Mutational analysis of a minibinder designed against Elongin-B

The target was Elongin-B.

Target sequence: MDVFLMIRRHKTTIFTDAKESSTVFELKRIVEGILKRPPEEQRLYKDDQLLDDGKTLGECGFTSQTARPQAPATVGLAFRAALAVLELTL

Starting minibinder sequence: DDDDVEISVEVVRDPGGRRFYVFVERRNGDRFIFVSNSRAELPEAIRRFADEARREFGLPFEALQ

Co-folded model of the target and the binder:
Amino acid sequence: MDVFLMIRRHKTTIFTDAKESSTVFELKRIVEGILKRPPEEQRLYKDDQLLDDGKTLGECGFTSQTARPQAPATVGLAFRAALAVLELTL
Amino acid sequence: DDDDVEISVEVVRDPGGRRFYVFVERRNGDRFIFVSNSRAELPEAIRRFADEARREFGLPFEALQ
Repeated sequence: MDVFLMIRRHKTTIFTDAKESSTVFELKRIVEGILKRPPEEQRLYKDDQLLDDGKTLGECGFTSQTARPQAPATVGLAFRAALAVLELTL
Repeated sequence: DDDDVEISVEVVRDPGGRRFYVFVERRNGDRFIFVSNSRAELPEAIRRFADEARREFGLPFEALQ
């Protein structure tokens, strides 16, 4: 089943579809192709909840009934918080 | 005359050859990317999101084809 998403960071919005059975990591690969940042620099959110790479979009609560083409679900995207954390761990 | 909207459409092939992107940018810096698995499907991808793009962001549907 397809889910329809808006991936949003600052002034950027990516409109994409994905399989409900695809993983958060696979969604990060789509973002990588567009914004040129690797998955390890990305954080994806549903509302305020950070999404785990290994979970499917369906497991995160994105369903074909709630993430529709005329009303796509929003995925939050951040880079700077992840980069700041990585810098601290060096 | 739509001075607060400037649409720049760029079709960029993913280095893996699997995805095509339409980039739309407003003068205020808002940027929208529509993703498709093929160039032939780009108009359909835009149509699938058109109501949301028009309602939320004011993007002219016809200019994105």

All structures and effects on binding described here were inferred by computation, not measured.

With R31→K and F32→L in the binder's third strand, predicted affinity stayed about where it was. K31 kept the backbone hydrogen bonds to target K11 and T13 but traded a hydrogen bond to target T12 for packing. L32, like the phenylalanine, lay against target T13 and F15. Neither conservative mutation was kept.

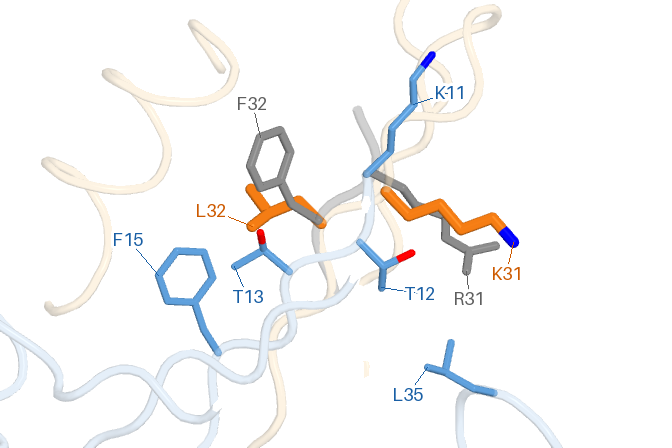
R31→K and F32→L beside target K11, T12, T13 and F15, with old side chains gray, new ones orange and target residues blue. Dashes in these pictures mark polar contacts in a single prediction; the text follows the consensus of the predictions, so the two can differ.

When E56→R was introduced into the helix, the starting design was outperformed in predicted binding. The glutamate had made no steady target contact, whereas the arginine reached target M6, and binder F57 gained contact with target T13. This packing may have outweighed a lost hydrogen bond from binder R55 and the nearby positive charge of target R8. The mutant became the running best.

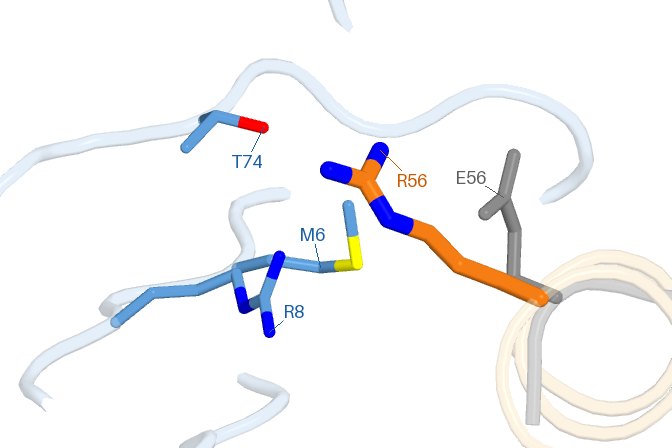
E56→R with target M6, R8 and T74.

Swapping in E6→V and F34→Q gave a stronger predicted binder, and both were kept. Loop position 6 had no steady target contact before or after. On the third strand, Q34 still packed against target F15 and added a hydrogen bond to its backbone, which a phenylalanine side chain cannot make. That bond plausibly helped, although the mutations were not tested separately.

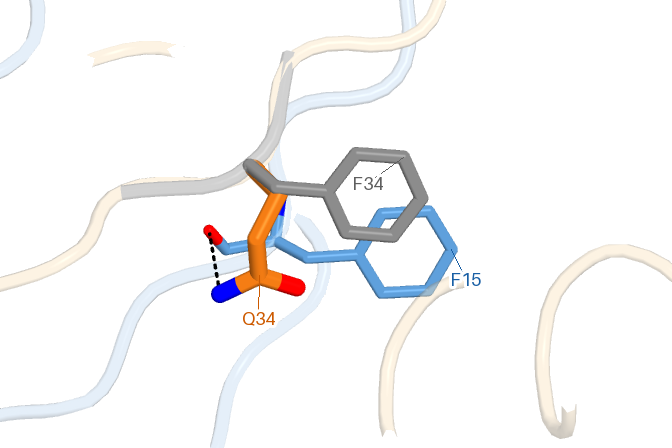
F34→Q with target F15.

Once I46→A was made, the binder was predicted to hold the target far more loosely than the running best, and the mutation was dropped. No complex could be modelled reliably. Because I46 had no steady target contact, shortening this helix residue may have weakened the binder's own core.

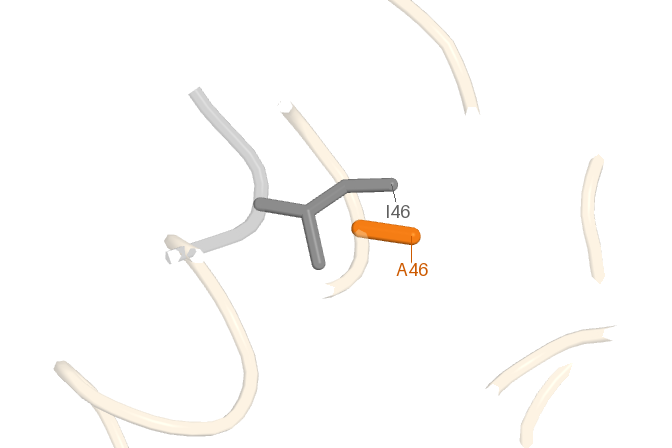
I46→A, with no target residue near enough to draw.

As a result of F32→Y, predicted affinity decreased sharply, and the running best stood. F32 had rested against target T13, but the mutant could not be placed on the target with confidence. The added hydroxyl may have been poorly accommodated, though no contacts were available to show how.

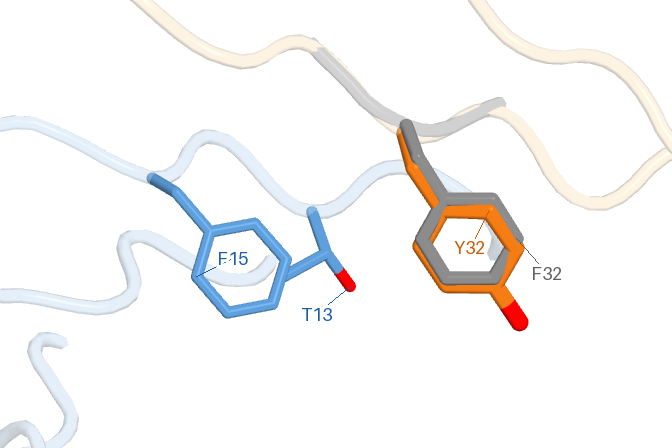
F32→Y with target T13 and F15.

The mutant carrying F32→L, I33→V and E52→D had far lower predicted affinity than the running best and was discarded. Position 32 shifted its packing from target T13 to F15, while V33 preserved the isoleucine's contacts. The shorter D52 lost target P72 and only grazed target F15, against which binder Q34 also stopped packing. Poorer coverage of this hydrophobic patch may explain the loss.

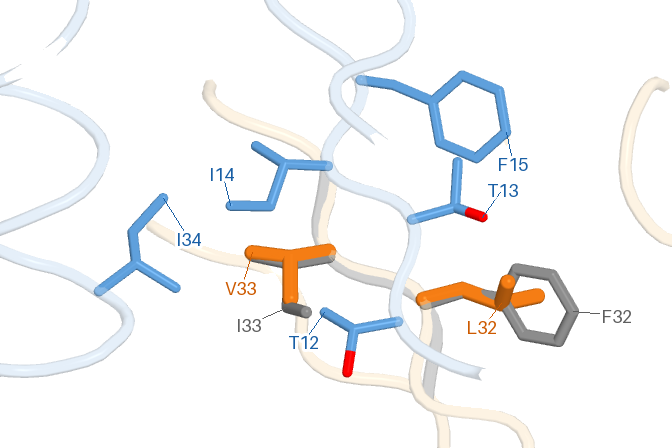
I33→V and F32→L with target T13, I14, F15 and I34.

With E52→N, A53→L and E62→P, predicted affinity rose greatly, and all three were carried forward. N52 kept the packing against target F15 and P72 and added a hydrogen bond to the backbone of target P69. L53 reached target F15, which alanine had not, while loop residue P62 made no steady contact. Binder R56 also engaged target Q70 and A71. The helix appeared to fit more closely, but no single mutation could be credited.

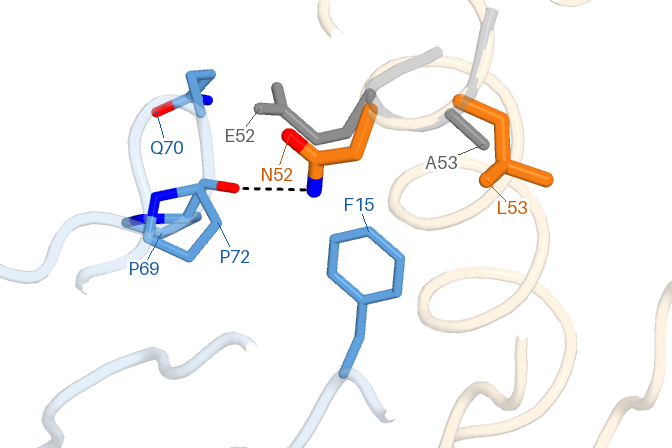
E52→N and A53→L with target F15, P69, Q70 and P72.

When F32→W and F57→W were tried, the running best remained the better predicted binder and was retained. Both tryptophans reached target F15, but position 57 left target R8, and binder R56 lost target Q70 and A71. The larger rings may have displaced the helix.

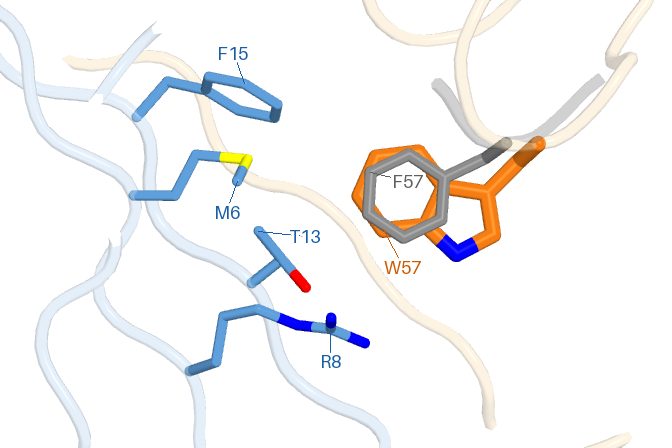
F57→W with target M6, R8, T13 and F15.

Swapping in R19→K, F32→Y and R48→G left a weaker predicted binder, which was set aside. Y32 retained contact with target T13, and K19 lost only a marginal contact with target I30. G48 gave up packing against target F4 and P69, and glycine may also have destabilized the helix.

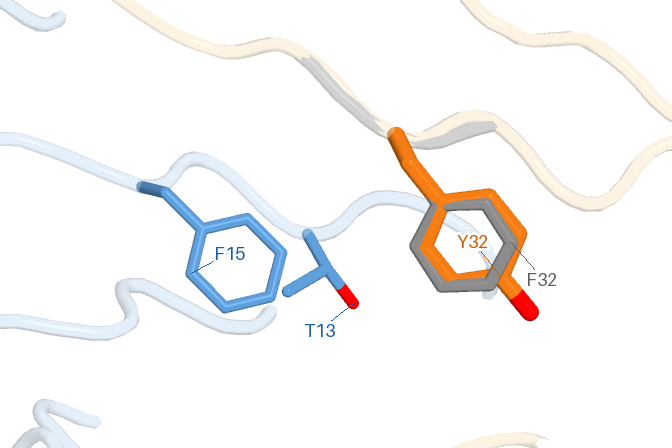
F32→Y with target T13 and F15.

Once I33→V, N37→H and F61→V were made, the binder was predicted to grip the target more tightly, and this mutant became the running best. V33 maintained the backbone pairing with target T13 and F15 and the packing against target I14 and I34. Where N37 had hydrogen-bonded to target D17, H37 bonded to that residue's backbone. Position 61 made no steady contact. These small differences did not clearly explain the gain.

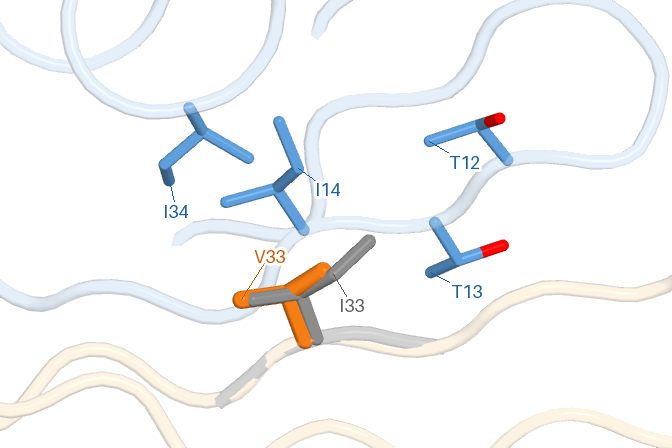
I33→V with target T12, T13, I14 and I34.

As a result of R31→Y, R56→W and F57→M, computed affinity decreased, and none was kept. Y31 added packing against target T12, W56 spread across target Q70, A71 and P72, and M57 exchanged target M6 for T13. The new contacts apparently did not make up for removing two arginines and a phenyl ring.

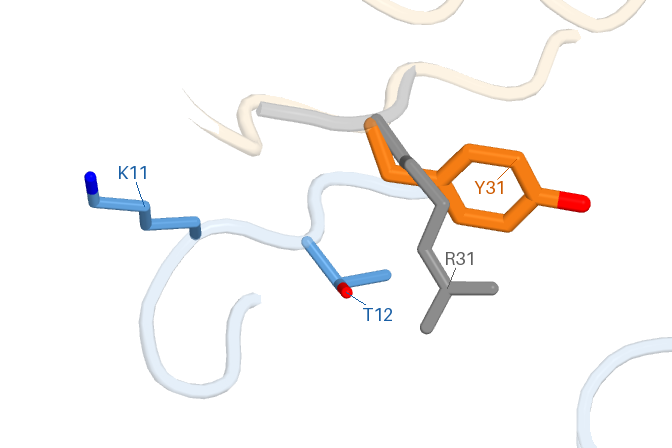
R31→Y with target K11 and T12.

The mutant combining R31→W, F32→T and F57→M had far lower predicted affinity than the running best and was rejected. No reliable complex emerged, so the cause was uncertain. Losing both phenylalanines, which had lain against target T13, M6 and R8, may have undermined the interface or the fold.

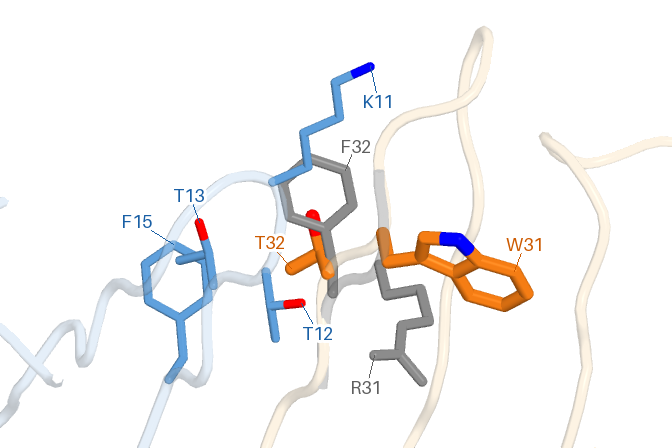
R31→W and F32→T with target K11, T12, T13 and F15.

With P60→D, predicted affinity was essentially unchanged, and proline was retained. Neither residue made steady contact with the target from this loop.

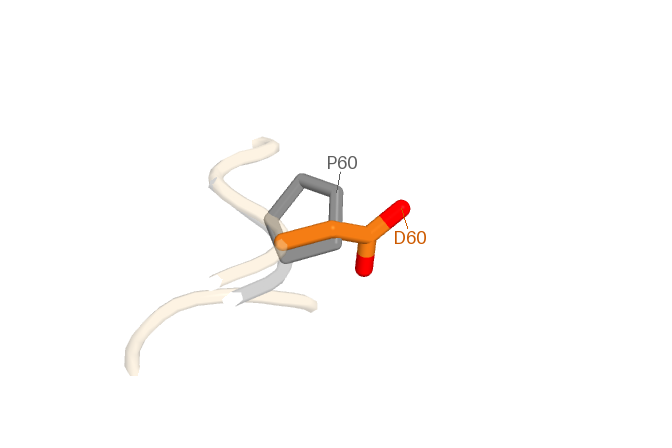
P60→D, with no target residue near enough to draw.

When Y21→D was introduced into the second strand, the running best was roughly matched in predicted binding and stayed in place. Aspartate still touched target I34, and binder F23 gained contact with the same residue, perhaps compensating for the missing ring.

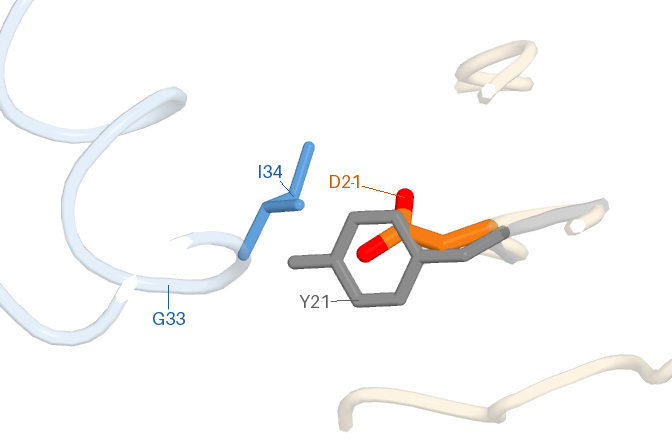
Y21→D with target G33 and I34.

Swapping in S36→A produced a stronger predicted binder and a new running best. Neither side chain at this third-strand position contacted the target steadily, but binder F23 now packed against target I34. The benefit was probably indirect, perhaps through a small adjustment of the binder's sheet.

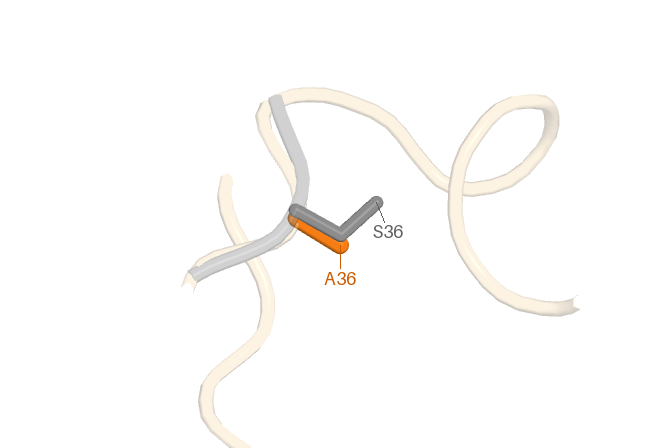
S36→A, with no target residue near enough to draw.

Once V33→M was made, the modelled grip was looser than that of the running best, so valine stayed. Methionine kept the same target partners, but binder F23 lost target I34, and binder H37 lost a hydrogen bond to target T16. The longer side chain may have fitted the paired strands less well than β-branched valine or isoleucine.

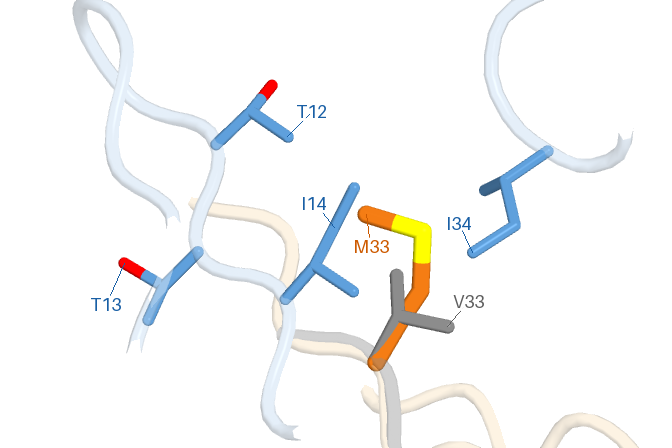
V33→M with target T12, T13, I14 and I34.

As a result of Q34→F, R48→A and N52→L, predicted affinity fell steeply, and the mutant was discarded. F34 and L52 preserved packing but lost the hydrogen bonds to the target backbone at F15 and P69, respectively. A48 lost a salt bridge to target D17 and packing against target F4 and P69. New hydrophobic contacts elsewhere apparently could not replace these interactions.

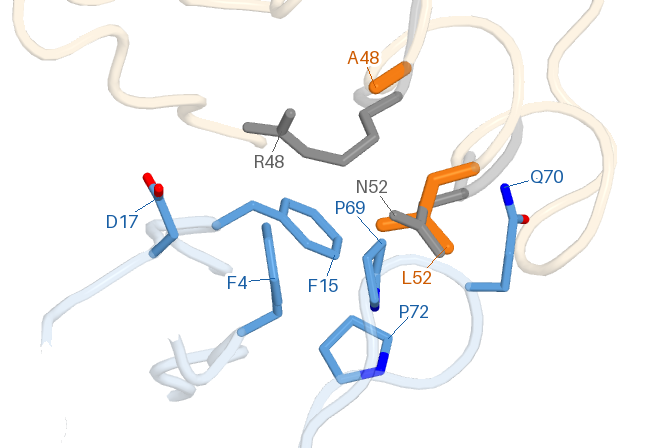
N52→L and R48→A with target F4, F15, D17, P69 and P72.

The mutant bearing R19→P and Y21→R had lower predicted affinity than the running best and was not adopted. P19 lost contact with target I30. R21 kept target I34 and hydrogen-bonded to the backbone of target G33, but came close to target K36, where like charges may have repelled. Binder F23 and H37 also lost their contacts with target I34 and T16, respectively.

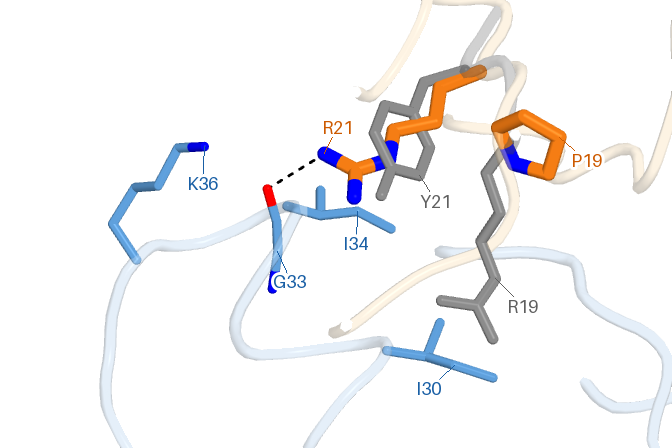
Y21→R and R19→P with target I30, G33, I34 and K36.

The best design overall carried E6→V, I33→V, F34→Q, S36→A, N37→H, E52→N, A53→L, E56→R, F61→V and E62→P. It was predicted to bind far better than the starting design, and its interface was modelled with confidence.

Final sequence: DDDDVVISVEVVRDPGGRRFYVFVERRNGDRFVQVAHSRAELPEAIRRFADNLRRRFGLPVPALQ

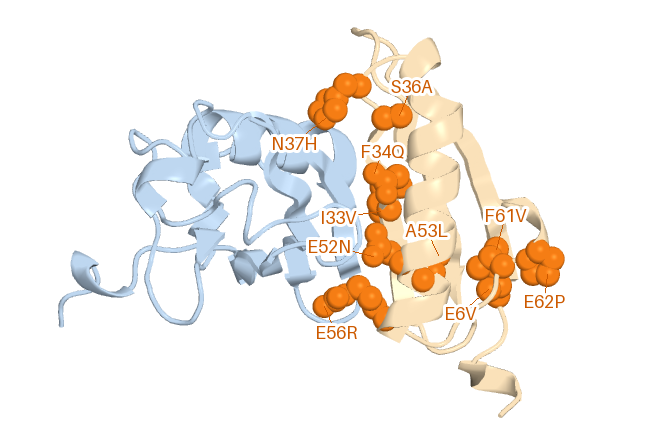
The final complex, with the target pale blue, the binder pale orange and side chains that differ from the start as orange spheres.

Overall, the predictions favored a binder strand whose positions 31, 33 and 35 paired through the backbone with target K11, T13 and F15. Along it, they favored phenylalanine at 32, a β-branched hydrophobic residue at 33 against target I14 and I34, and alanine over serine at 36. The best designs had amides that both packed and hydrogen-bonded to the target backbone, Q34 at target F15 and N52 near target P69 and P72, together with L53 and H37, although none of these was tested alone. On the helix, R48 met target F4, D17 and P69, arginine was preferred to glutamate at 56, and F57 covered target M6 and R8. Binder R19, Y21 and F23 lay against the target helix at I30 and I34, where the tyrosine appeared replaceable.

The predictions disfavored tyrosine at binder position 32, methionine at 33 and alanine at 46, each on its own. They also disfavored combinations that removed R48, replaced F57, put aspartate or leucine at 52, or brought an arginine near target K36. Extra contacts from bulkier side chains did not by themselves ensure better predicted binding.